Engineer: What is the target, and where is the site?

Analyst: It is the bacterial ribonuclease VapC. The site spans helices, loops and strands, with several acidic side chains. All structures and outcomes here are computed, not measured.

Engineer: The target sequence is: MNVVDSSGWLEYFADGPNAQFFAGAIEATDKLLVPAISVAEVFKRVLQQRSEDEALQAVALMRQGTMVELDFSLALHAAKLGHELKLPLADSIILATARAHDATLFTQDSDFEGIEGVQFISKQP

The starting antibody Fv is: VH: EVQLVQSGAEVKKPGSSVKVSCKASGGTRINGAASWVRQAPGQGLEWMGGINSKRDIINYAQKFQGRVTITADESTSTAYMELSSLRSEDTAVYYCARLFLNDGGLSYWSWGQGTLVTVSS VL: NFMLTQPHSVSESPGKTVTISCTRSSGDIRYYFLYWYQQRPGSAPTTVIYRSRPGDSGVPDRFSGSIDSSSNSASLTISGLKTEDEADYYCQSSDDNVYYRVFGGGTKLTVL

Predicted complex (target, then binder):
């Protein structure tokens, strides 16, 4: 199972230098888990930079994976994990979601570099 | 190829201190991540503590709190563990582990060769 | 303040399959990292499995890991046993309160 954070989704949609690193995880939709917070992050970013129509198209593609909601138990574990690793709240939720489902987290966000279960690539200038 | 080279074996008297070094070379290393583990003769692995400089995290096992100091110098790719007030029970092989990225971007722990510390009078 | 419990020893014949368990005494195992290490006699440990994935690219496909939330346990499974697999195997996980890491007691695998 695979999770991609918003940094990976945005890189993939922009066809950026690292898009191929994320393509395998995103395109294997039968193995793709999508935390609901990533939908909010991607929608907001595409809405700011493009249009609502483009933001809806982006999240429609994301929805081809399996959506994962933030329930009470996951929220508590995400908070503990973020406290221990000194991660932003959104990153903590994404990481906890991946761990709860035994999934690999794909990212180019340096906040995740060196965390167990994370597959990381450095962002290109 | 990733290599972790630890400092050589030491013989120490009770009440003294030992400082073990662990230098990393090769591979794609995650800055500031090191873990220290010891193994007494015929015993299992025992975690002593670790450091992650990027996250500003230093942790010590409760058993060693107050006796162990773990540091890292990323300019030389070297981690250190100092254990003070040595006793005969501290006779063990001391391992370092450092965090690296594999070719696929996944992090993994690589282990040093171990450093035998013998505490005897 | 939790423990990881492993069997003291397991044995099996070459070519067969063995499973080594690691049970977490408290805290939901799904939310913590878990490594499996192999230590051959006289050697340093090597990382073989992170949860259900290989720890690095050199690990044979016959090594696999799993997490079972209902028993709060992890398992290391080795299929097609070879004499070179004879080693001590340790699991390791963390606590969420003190950045605290714990090893299991270790399991001696004998290949008869």
């Amino acid at each position: 199972m695979n999770v991609v954070d918003s940094s990976g989704w945005l890189e993939y949609f922009a066809d950026g230098p690292n898009a191929q690193f994320f393509a395998g995880a995103i395109e294997a939709t039968d193995k793709l888990l999508v935390p609901a917070i990533s939908v909010a992050e991607v929608f907001k970013r595409v809405l700011q930079q493009r249009s609502e129509d483009e933001a809806l198209q982006a999240v429609a593609l994301m929805r081809q994976g399996t959506m994962v909601e933030l329930d009470f138990s996951l929220a508590l574990h995400a908070a503990k994990l973020g406290h221990e690793l000194k991660l932003p709240l959104a990153d903590s939720i994404i990481l906890a979601t991946a761990r709860a489902h035994d999934a690999t987290l794909f990212t180019q966000d340096s906040d995740f570099e060196g965390i167990e279960g994370v597959q990381f690539i450095s962002k290109q200038p | 190829e990733v290599q972790l080279v630890q400092s050589g074996a030491e013989v120490k008297k009770p009440g003294s201190s030992v400082k073990v070094s662990c230098k990393a070379s090769g591979g794609t290393r995650i800055n500031g991540a090191a873990s220290w583990v010891r193994q007494a003769p015929g015993q299992g692995l025992e975690w002593m503590g670790g450091i992650n400089s990027k996250r500003d995290i230093i942790n010590y096992a409760q058993k060693f709190q107050g006796r162990v100091t773990i540091t890292a110098d990323e300019s030389t790719s070297t981690a250190y563990m100092e254990l003070s007030s040595l006793r005969s029970e501290d006779t063990a092989v001391y391992y370092c582990a450092r965090l690296f990225l594999n070719d696929g971007g996944l992090s993994y722990w690589s282990w040093g060769q171990g450093t035998l510390v013998t505490v005897s009078s | 303040n939790f423990m990881l419990t492993q069997p003291h020893s397991v044995s099996e014949s070459p070519g067969k399959t063995v499973t080594i368990s690691c049970t977490r005494s408290s805290g939901d195992i799904r939310y913590y990292f878990l490594y499996w290490y192999q230590q051959r006699p006289g050697s340093a440990p090597t990382t073989v499995i992170y949860r259900s994935r290989p720890g690095d690219s050199g690990v044979p496909d016959r090594f696999s890991g799993s997490i079972d939330s209902s028993s709060n346990s992890a398992s290391l499974t080795i299929s097609g046993l070879k004499t070179e697999d004879e080693a001590d195997y340790y699991c390791q996980s963390s606590d969420d309160n003190v950045y605290y890491r714990v090893f299991g007691g270790g399991t001696k695998l004998t290949v008869l």

H: and L: mark its heavy and light chains, each numbered sequentially; target residues have no prefix. What do H:Arg29Phe, H:Arg55Lys and H:Asn102Ser do?

Analyst: Of the original residues, only H:Arg55, in CDR-H2, has steady contacts, hydrogen-bonding to the Asp111 and Glu113 backbones and resting against Ile115. Predicted affinity is much lower, with no reliable pose to explain why.

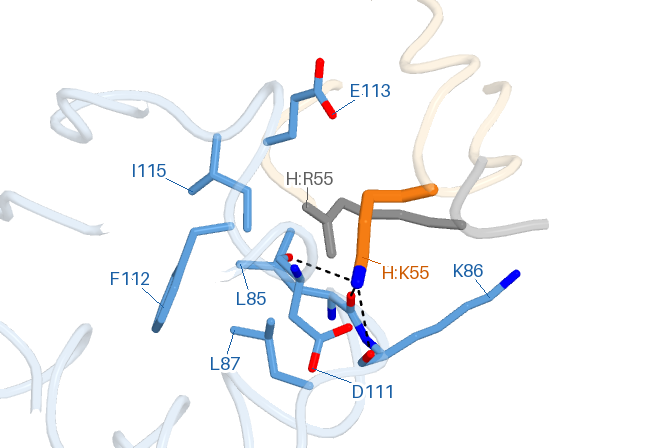
H:Arg55Lys near Asp111 and Glu113, with the old side chain gray, the new orange and target residues blue. Only one of the repeated predictions is pictured each time, with dashes for its possible hydrogen bonds; the text counts only contacts that most of the models share.

Engineer: From the start again, what about H:Arg55Met, L:Tyr50Leu and L:Tyr99Glu?

Analyst: Framework residue L:Tyr50 lies against Glu116 and Gly117, and L:Tyr99 bonds to Glu84's backbone. Predicted binding is greatly reduced. The pose is uncertain, but Glu84 might repel the new glutamate.

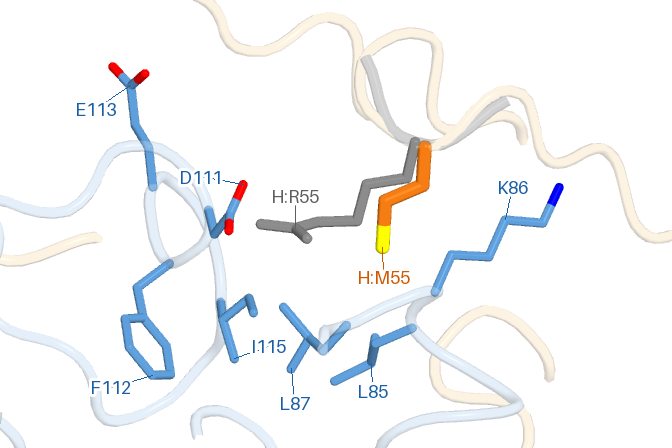
H:Arg55Met overlaid on the earlier pose, near Asp111 and Ile115.

Engineer: And H:Arg55Leu, H:Gly105Ala and L:Arg51Lys?

Analyst: H:Gly105 shares a backbone hydrogen bond with Phe120, while L:Arg51 salt-bridges Asp102 and bonds to Arg99's backbone. The model finds binding far less likely and cannot place the antibody reliably.

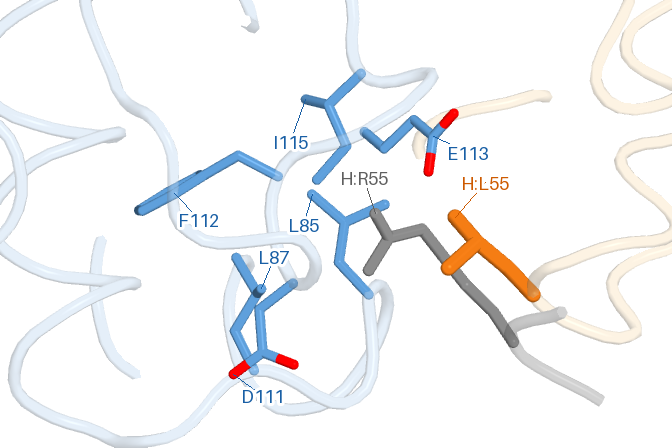
H:Arg55Leu beside Glu113 and Ile115.

Engineer: H:Arg55Gln, H:Leu99Val and L:Arg101Phe?

Analyst: H:Leu99 touches Gly114, and L:Arg101 salt-bridges Glu116. Predicted affinity is far lower. No dependable pose emerges, though losing that charge pair may contribute.

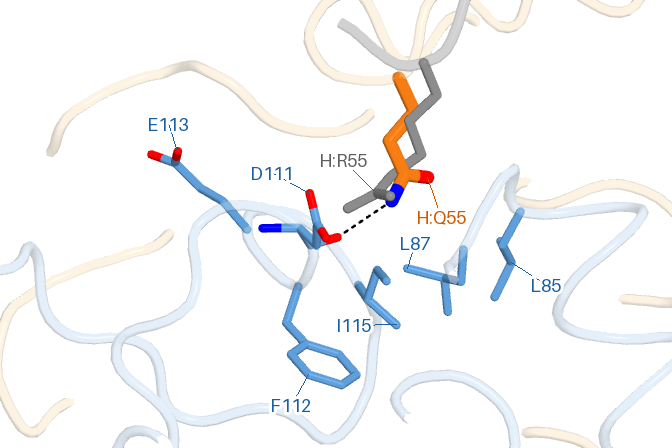
H:Arg55Gln near Asp111 and Glu113.

Engineer: What happens with H:Gly104Gln, L:Arg30Asp and L:Tyr31Gln?

Analyst: H:Gly104's backbone bonds to Gln119. In CDR-L1, L:Arg30 grazes Arg99 and Ala100, and L:Tyr31 covers Leu74, His77 and Ala100. Predicted binding is reduced. The geometry is unresolved, but glutamine may cover that helical patch less well than a ring.

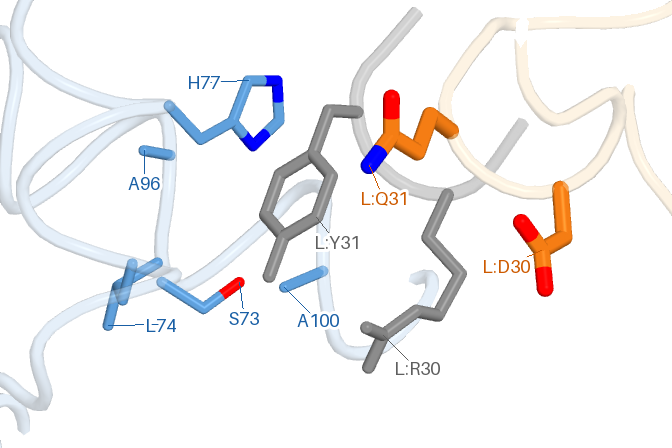
L:Tyr31Gln and L:Arg30Asp by Leu74, His77 and Ala100.

Engineer: L:Ser52Ala, L:Arg53Asn and L:Arg101Lys?

Analyst: In CDR-L2, L:Ser52 hydrogen-bonds to Asp102, while L:Arg53 salt-bridges it and bonds to Thr104. Modelled affinity is much lower. Without a trustworthy pose, weakened pairing with Asp102 is only a possible cause.

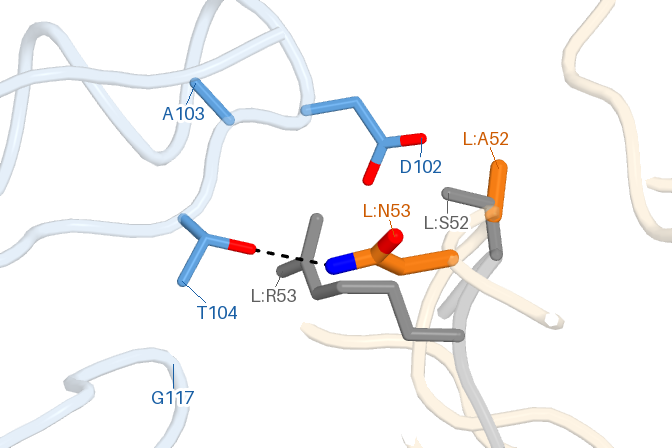
L:Arg53Asn and L:Ser52Ala near Asp102 and Thr104.

Engineer: How about H:Arg55Ala, H:Gly104Asp and L:Asp96Gln?

Analyst: Besides those heavy-chain contacts, this involves the salt bridge from L:Asp96, in CDR-L3, to Lys80. By the model, binding is much less likely. The placement is uncertain, but glutamine cannot supply that charge.

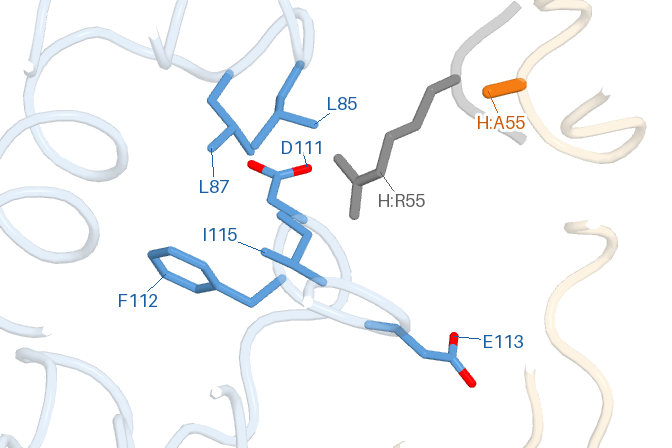
H:Arg55Ala overlaid on the earlier pose, near Asp111 and Glu113.

Engineer: H:Arg55Gln, H:Ile57Val and L:Arg53Lys?

Analyst: H:Ile57 brushes Glu84, Leu85 and Lys86, and both arginines bond to target backbone. Predicted binding is sharply reduced, with no clear structure to interpret.

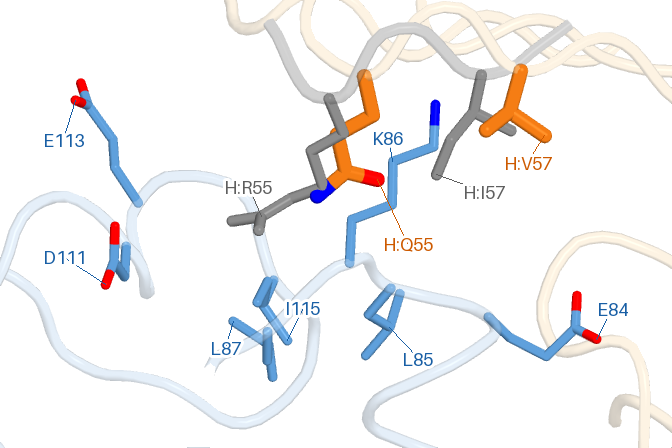
H:Arg55Gln and H:Ile57Val near Leu85, Lys86 and Asp111.

Engineer: And H:Ile30Ser, H:Ser107Ala and L:Ser52Asn?

Analyst: Both heavy-chain residues touch Gly114, H:Ser107 bonds to Ile115's backbone, and L:Ser52 bonds to Asp102. Predicted affinity is far lower, and the pose too doubtful to say why. The start remains the best design so far.

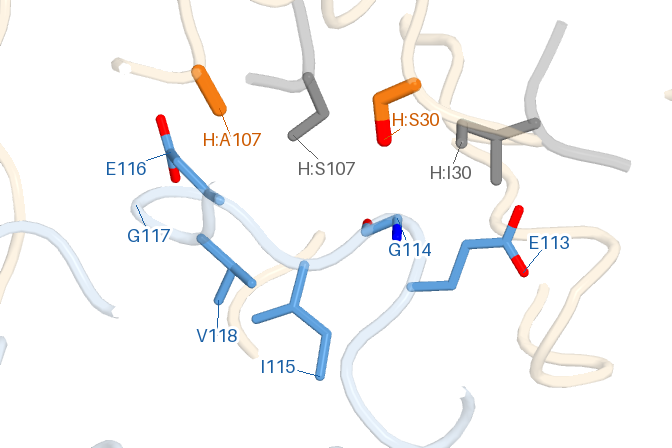
H:Ser107Ala and H:Ile30Ser around Gly114 and Ile115.

Engineer: What about H:Gly32Tyr, L:Phe33Pro and L:Asn97Ser?

Analyst: H:Gly32 has no steady contact, L:Phe33 rests against Glu116, and L:Asn97's backbone bonds to Glu84. Predicted binding is greatly improved, so all three changes carry forward. Their contacts stay the same; elsewhere, L:Tyr31's backbone gains a bond to Arg99, and L:Arg53 loses one to Asp102's backbone. That hardly explains the gain, though proline might stiffen CDR-L1 in a useful shape.

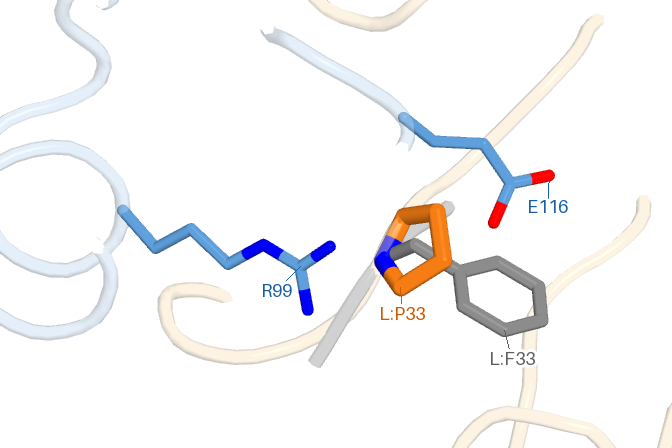
L:Phe33Pro near Arg99 and Glu116.

Engineer: On that design, what do H:Arg55Lys, H:Leu101Asn and L:Ser97Tyr do?

Analyst: Here H:Arg55 bonds to Leu85, Lys86, Asp111 and Glu113, H:Leu101 touches Phe120, and L:Ser97's backbone bonds to Glu84. Predicted affinity is higher, making this the best design so far.

H:Lys55 keeps only the Leu85 and Lys86 bonds, H:Asn101 makes slight contact, and L:Tyr97 lies against Glu84 and hydrogen-bonds to it. H:Asp103 gains packing with Ile121 and bonds to Ser122. These additions may outweigh the losses, which include bonds from H:Lys54 to Ser110 and H:Gly105 to Phe120. H:Arg55Lys also appears in the first variant, so accompanying changes seem to matter.

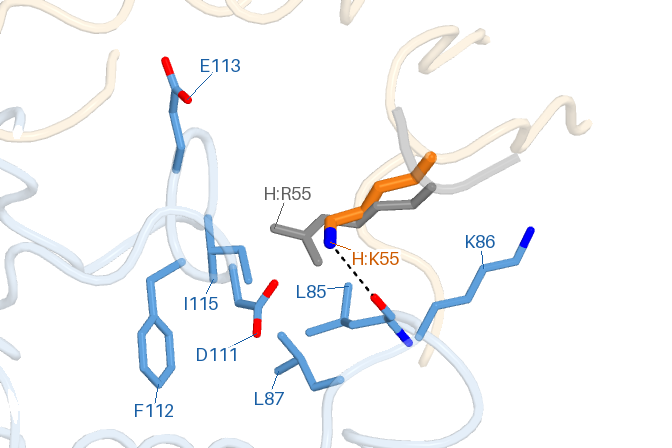
H:Arg55Lys beside Leu85, Lys86 and Asp111.

Engineer: From there, H:Arg29Phe, H:Leu106Ile and L:Tyr97Ser?

Analyst: H:Arg29, in CDR-H1, now salt-bridges Glu113 and bonds to Ser122. H:Leu106, in CDR-H3, covers Gly117, Val118 and Gln119, and L:Tyr97 holds Glu84. Predicted binding is reduced. Phenylalanine makes no steady contact, isoleucine shifts toward Thr104, serine only grazes Glu84, and H:Asp103 loses its Ser122 bonds. The missing polar contacts are a plausible cause.

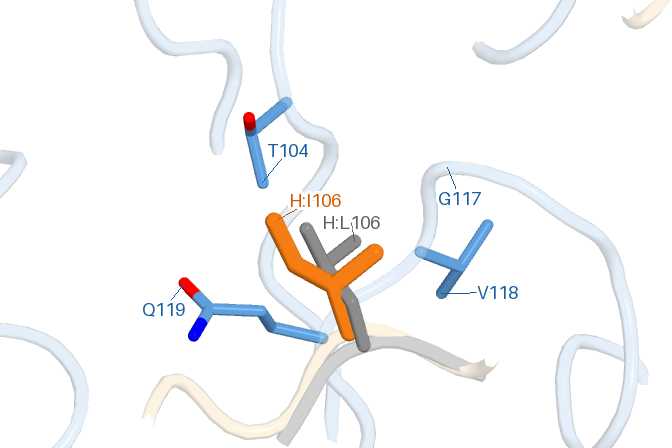
H:Leu106Ile near Thr104 and Gln119.

Engineer: H:Asp103Tyr, H:Gly104Phe and L:Arg101Lys?

Analyst: H:Asp103 holds Ile121 and Ser122, H:Gly104's backbone bonds to Gln119 and Phe120, and L:Arg101 pairs with Glu116. This variant is far less likely to bind, by the model. Lysine keeps the salt bridge, but tyrosine has no steady contact and phenylalanine loses the Phe120 bond, suggesting that the bulky rings disturb CDR-H3's fit.

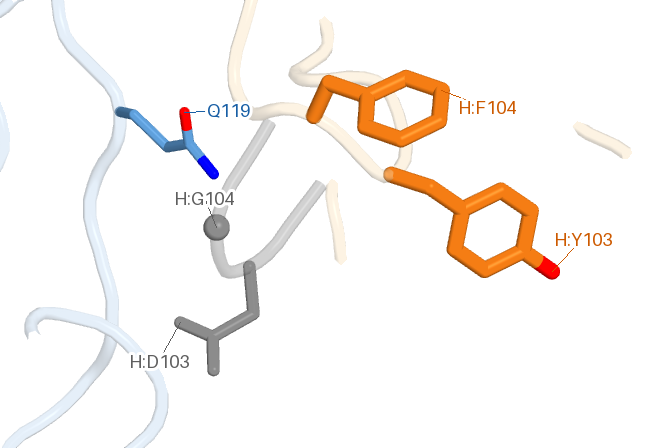
H:Gly104Phe and H:Asp103Tyr near Gln119, with the old binder overlaid on the new pose.

Engineer: How do H:Asn102His, H:Leu106Phe and L:Arg101Pro fare?

Analyst: H:Asn102 skims Phe120, H:Leu106 spans Gly117 to Gln119, and L:Arg101 pairs with Glu116. Modelled affinity is lower. Histidine still skims Phe120, phenylalanine loses Val118, and proline has no steady contact. L:Arg53 also loses its Asp102 salt bridge, so poorer charge pairing may be responsible.

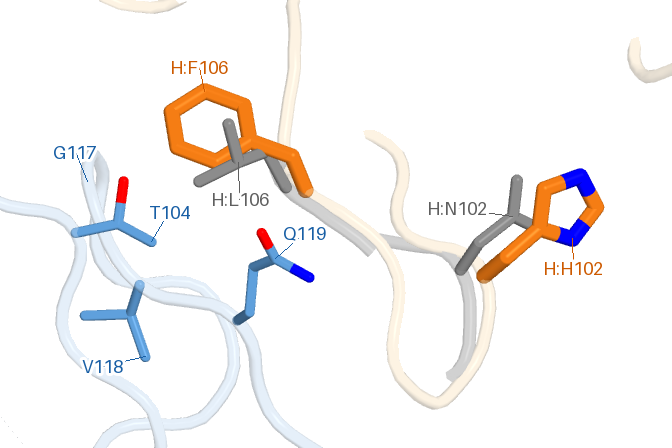
H:Leu106Phe and H:Asn102His with Gly117, Val118 and Gln119.

Engineer: And H:Arg29Phe, H:Asp103Tyr and H:Leu106Ile together?

Analyst: The original residues hold Glu113, Ser122 and the nearby strand. Predicted binding is reduced. Tyrosine reaches Phe21, Phe120 and Ile121, but phenylalanine disengages, isoleucine keeps only Gly117, and H:Gly104 loses its backbone bonds. The added packing apparently cannot replace the polar contacts.

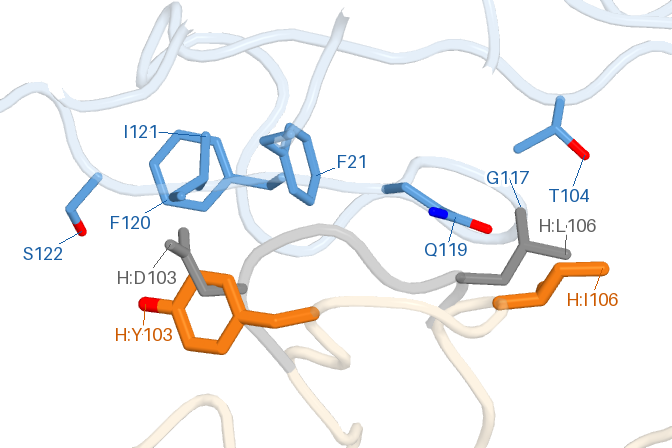
H:Asp103Tyr and H:Leu106Ile near Phe21, Gly117 and Ile121, with the old binder overlaid on the new pose.

Engineer: What about H:Asp103Val, L:Asp96Trp and L:Val98Glu?

Analyst: H:Asp103 bonds to Ser122, L:Asp96 salt-bridges Lys80, and L:Val98 touches Leu85. Predicted affinity is much lower. H:Val103 disengages, tryptophan meets His77 and Lys80 without a salt bridge, and glutamate sits near the like-charged Glu116. Lost polar bonds and repulsion may both contribute.

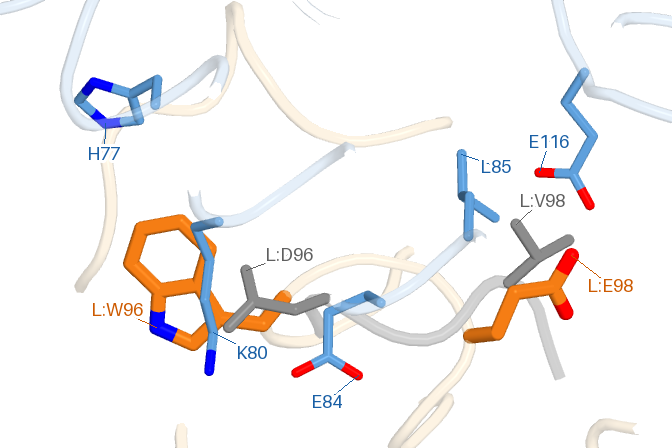
L:Asp96Trp and L:Val98Glu among His77, Lys80, Leu85 and Glu116.

Engineer: Which design is best overall?

Analyst: The one carrying H:Gly32Tyr, H:Arg55Lys, H:Leu101Asn, L:Phe33Pro and L:Asn97Tyr. Its predicted affinity is much higher than the start's, and its interface is confidently modelled.

Its sequence is: VH: EVQLVQSGAEVKKPGSSVKVSCKASGGTRINYAASWVRQAPGQGLEWMGGINSKKDIINYAQKFQGRVTITADESTSTAYMELSSLRSEDTAVYYCARLFNNDGGLSYWSWGQGTLVTVSS VL: NFMLTQPHSVSESPGKTVTISCTRSSGDIRYYPLYWYQQRPGSAPTTVIYRSRPGDSGVPDRFSGSIDSSSNSASLTISGLKTEDEADYYCQSSDDYVYYRVFGGGTKLTVL

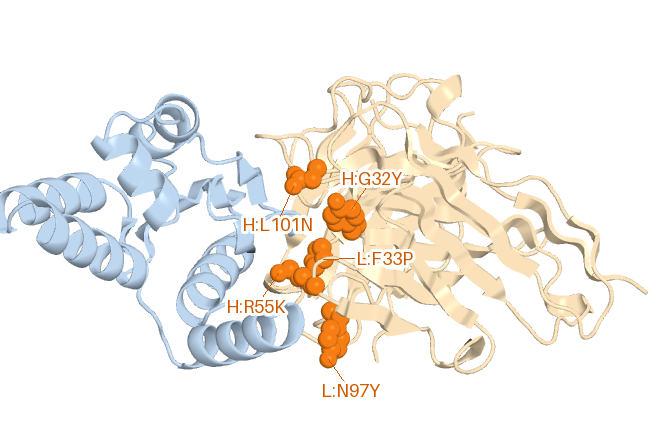
The final complex, with the target pale blue, the binder pale orange and changed side chains as orange spheres.

Engineer: What does this target want from a binder?

Analyst: No change is isolated, so the advice is inferred. The predictions favor complementary charges: H:Arg29 and H:Lys54 at Glu113, L:Arg51 and L:Arg53 at Asp102, L:Arg101 at Glu116, and L:Asp96 at Lys80. They favor aromatic rings against the helices, from L:Tyr31 and L:Tyr97, and accommodate compact L:Pro33 beside Glu116. Along Gly117 to Ser122, they prefer polar H:Asp103, small H:Gly104 and aliphatic H:Leu106.

Variants with an uncharged replacement for H:Arg55, bulky rings at those CDR-H3 positions, an acid near Glu116 or broken salt bridges all have lower predicted affinity, so those are the choices to avoid.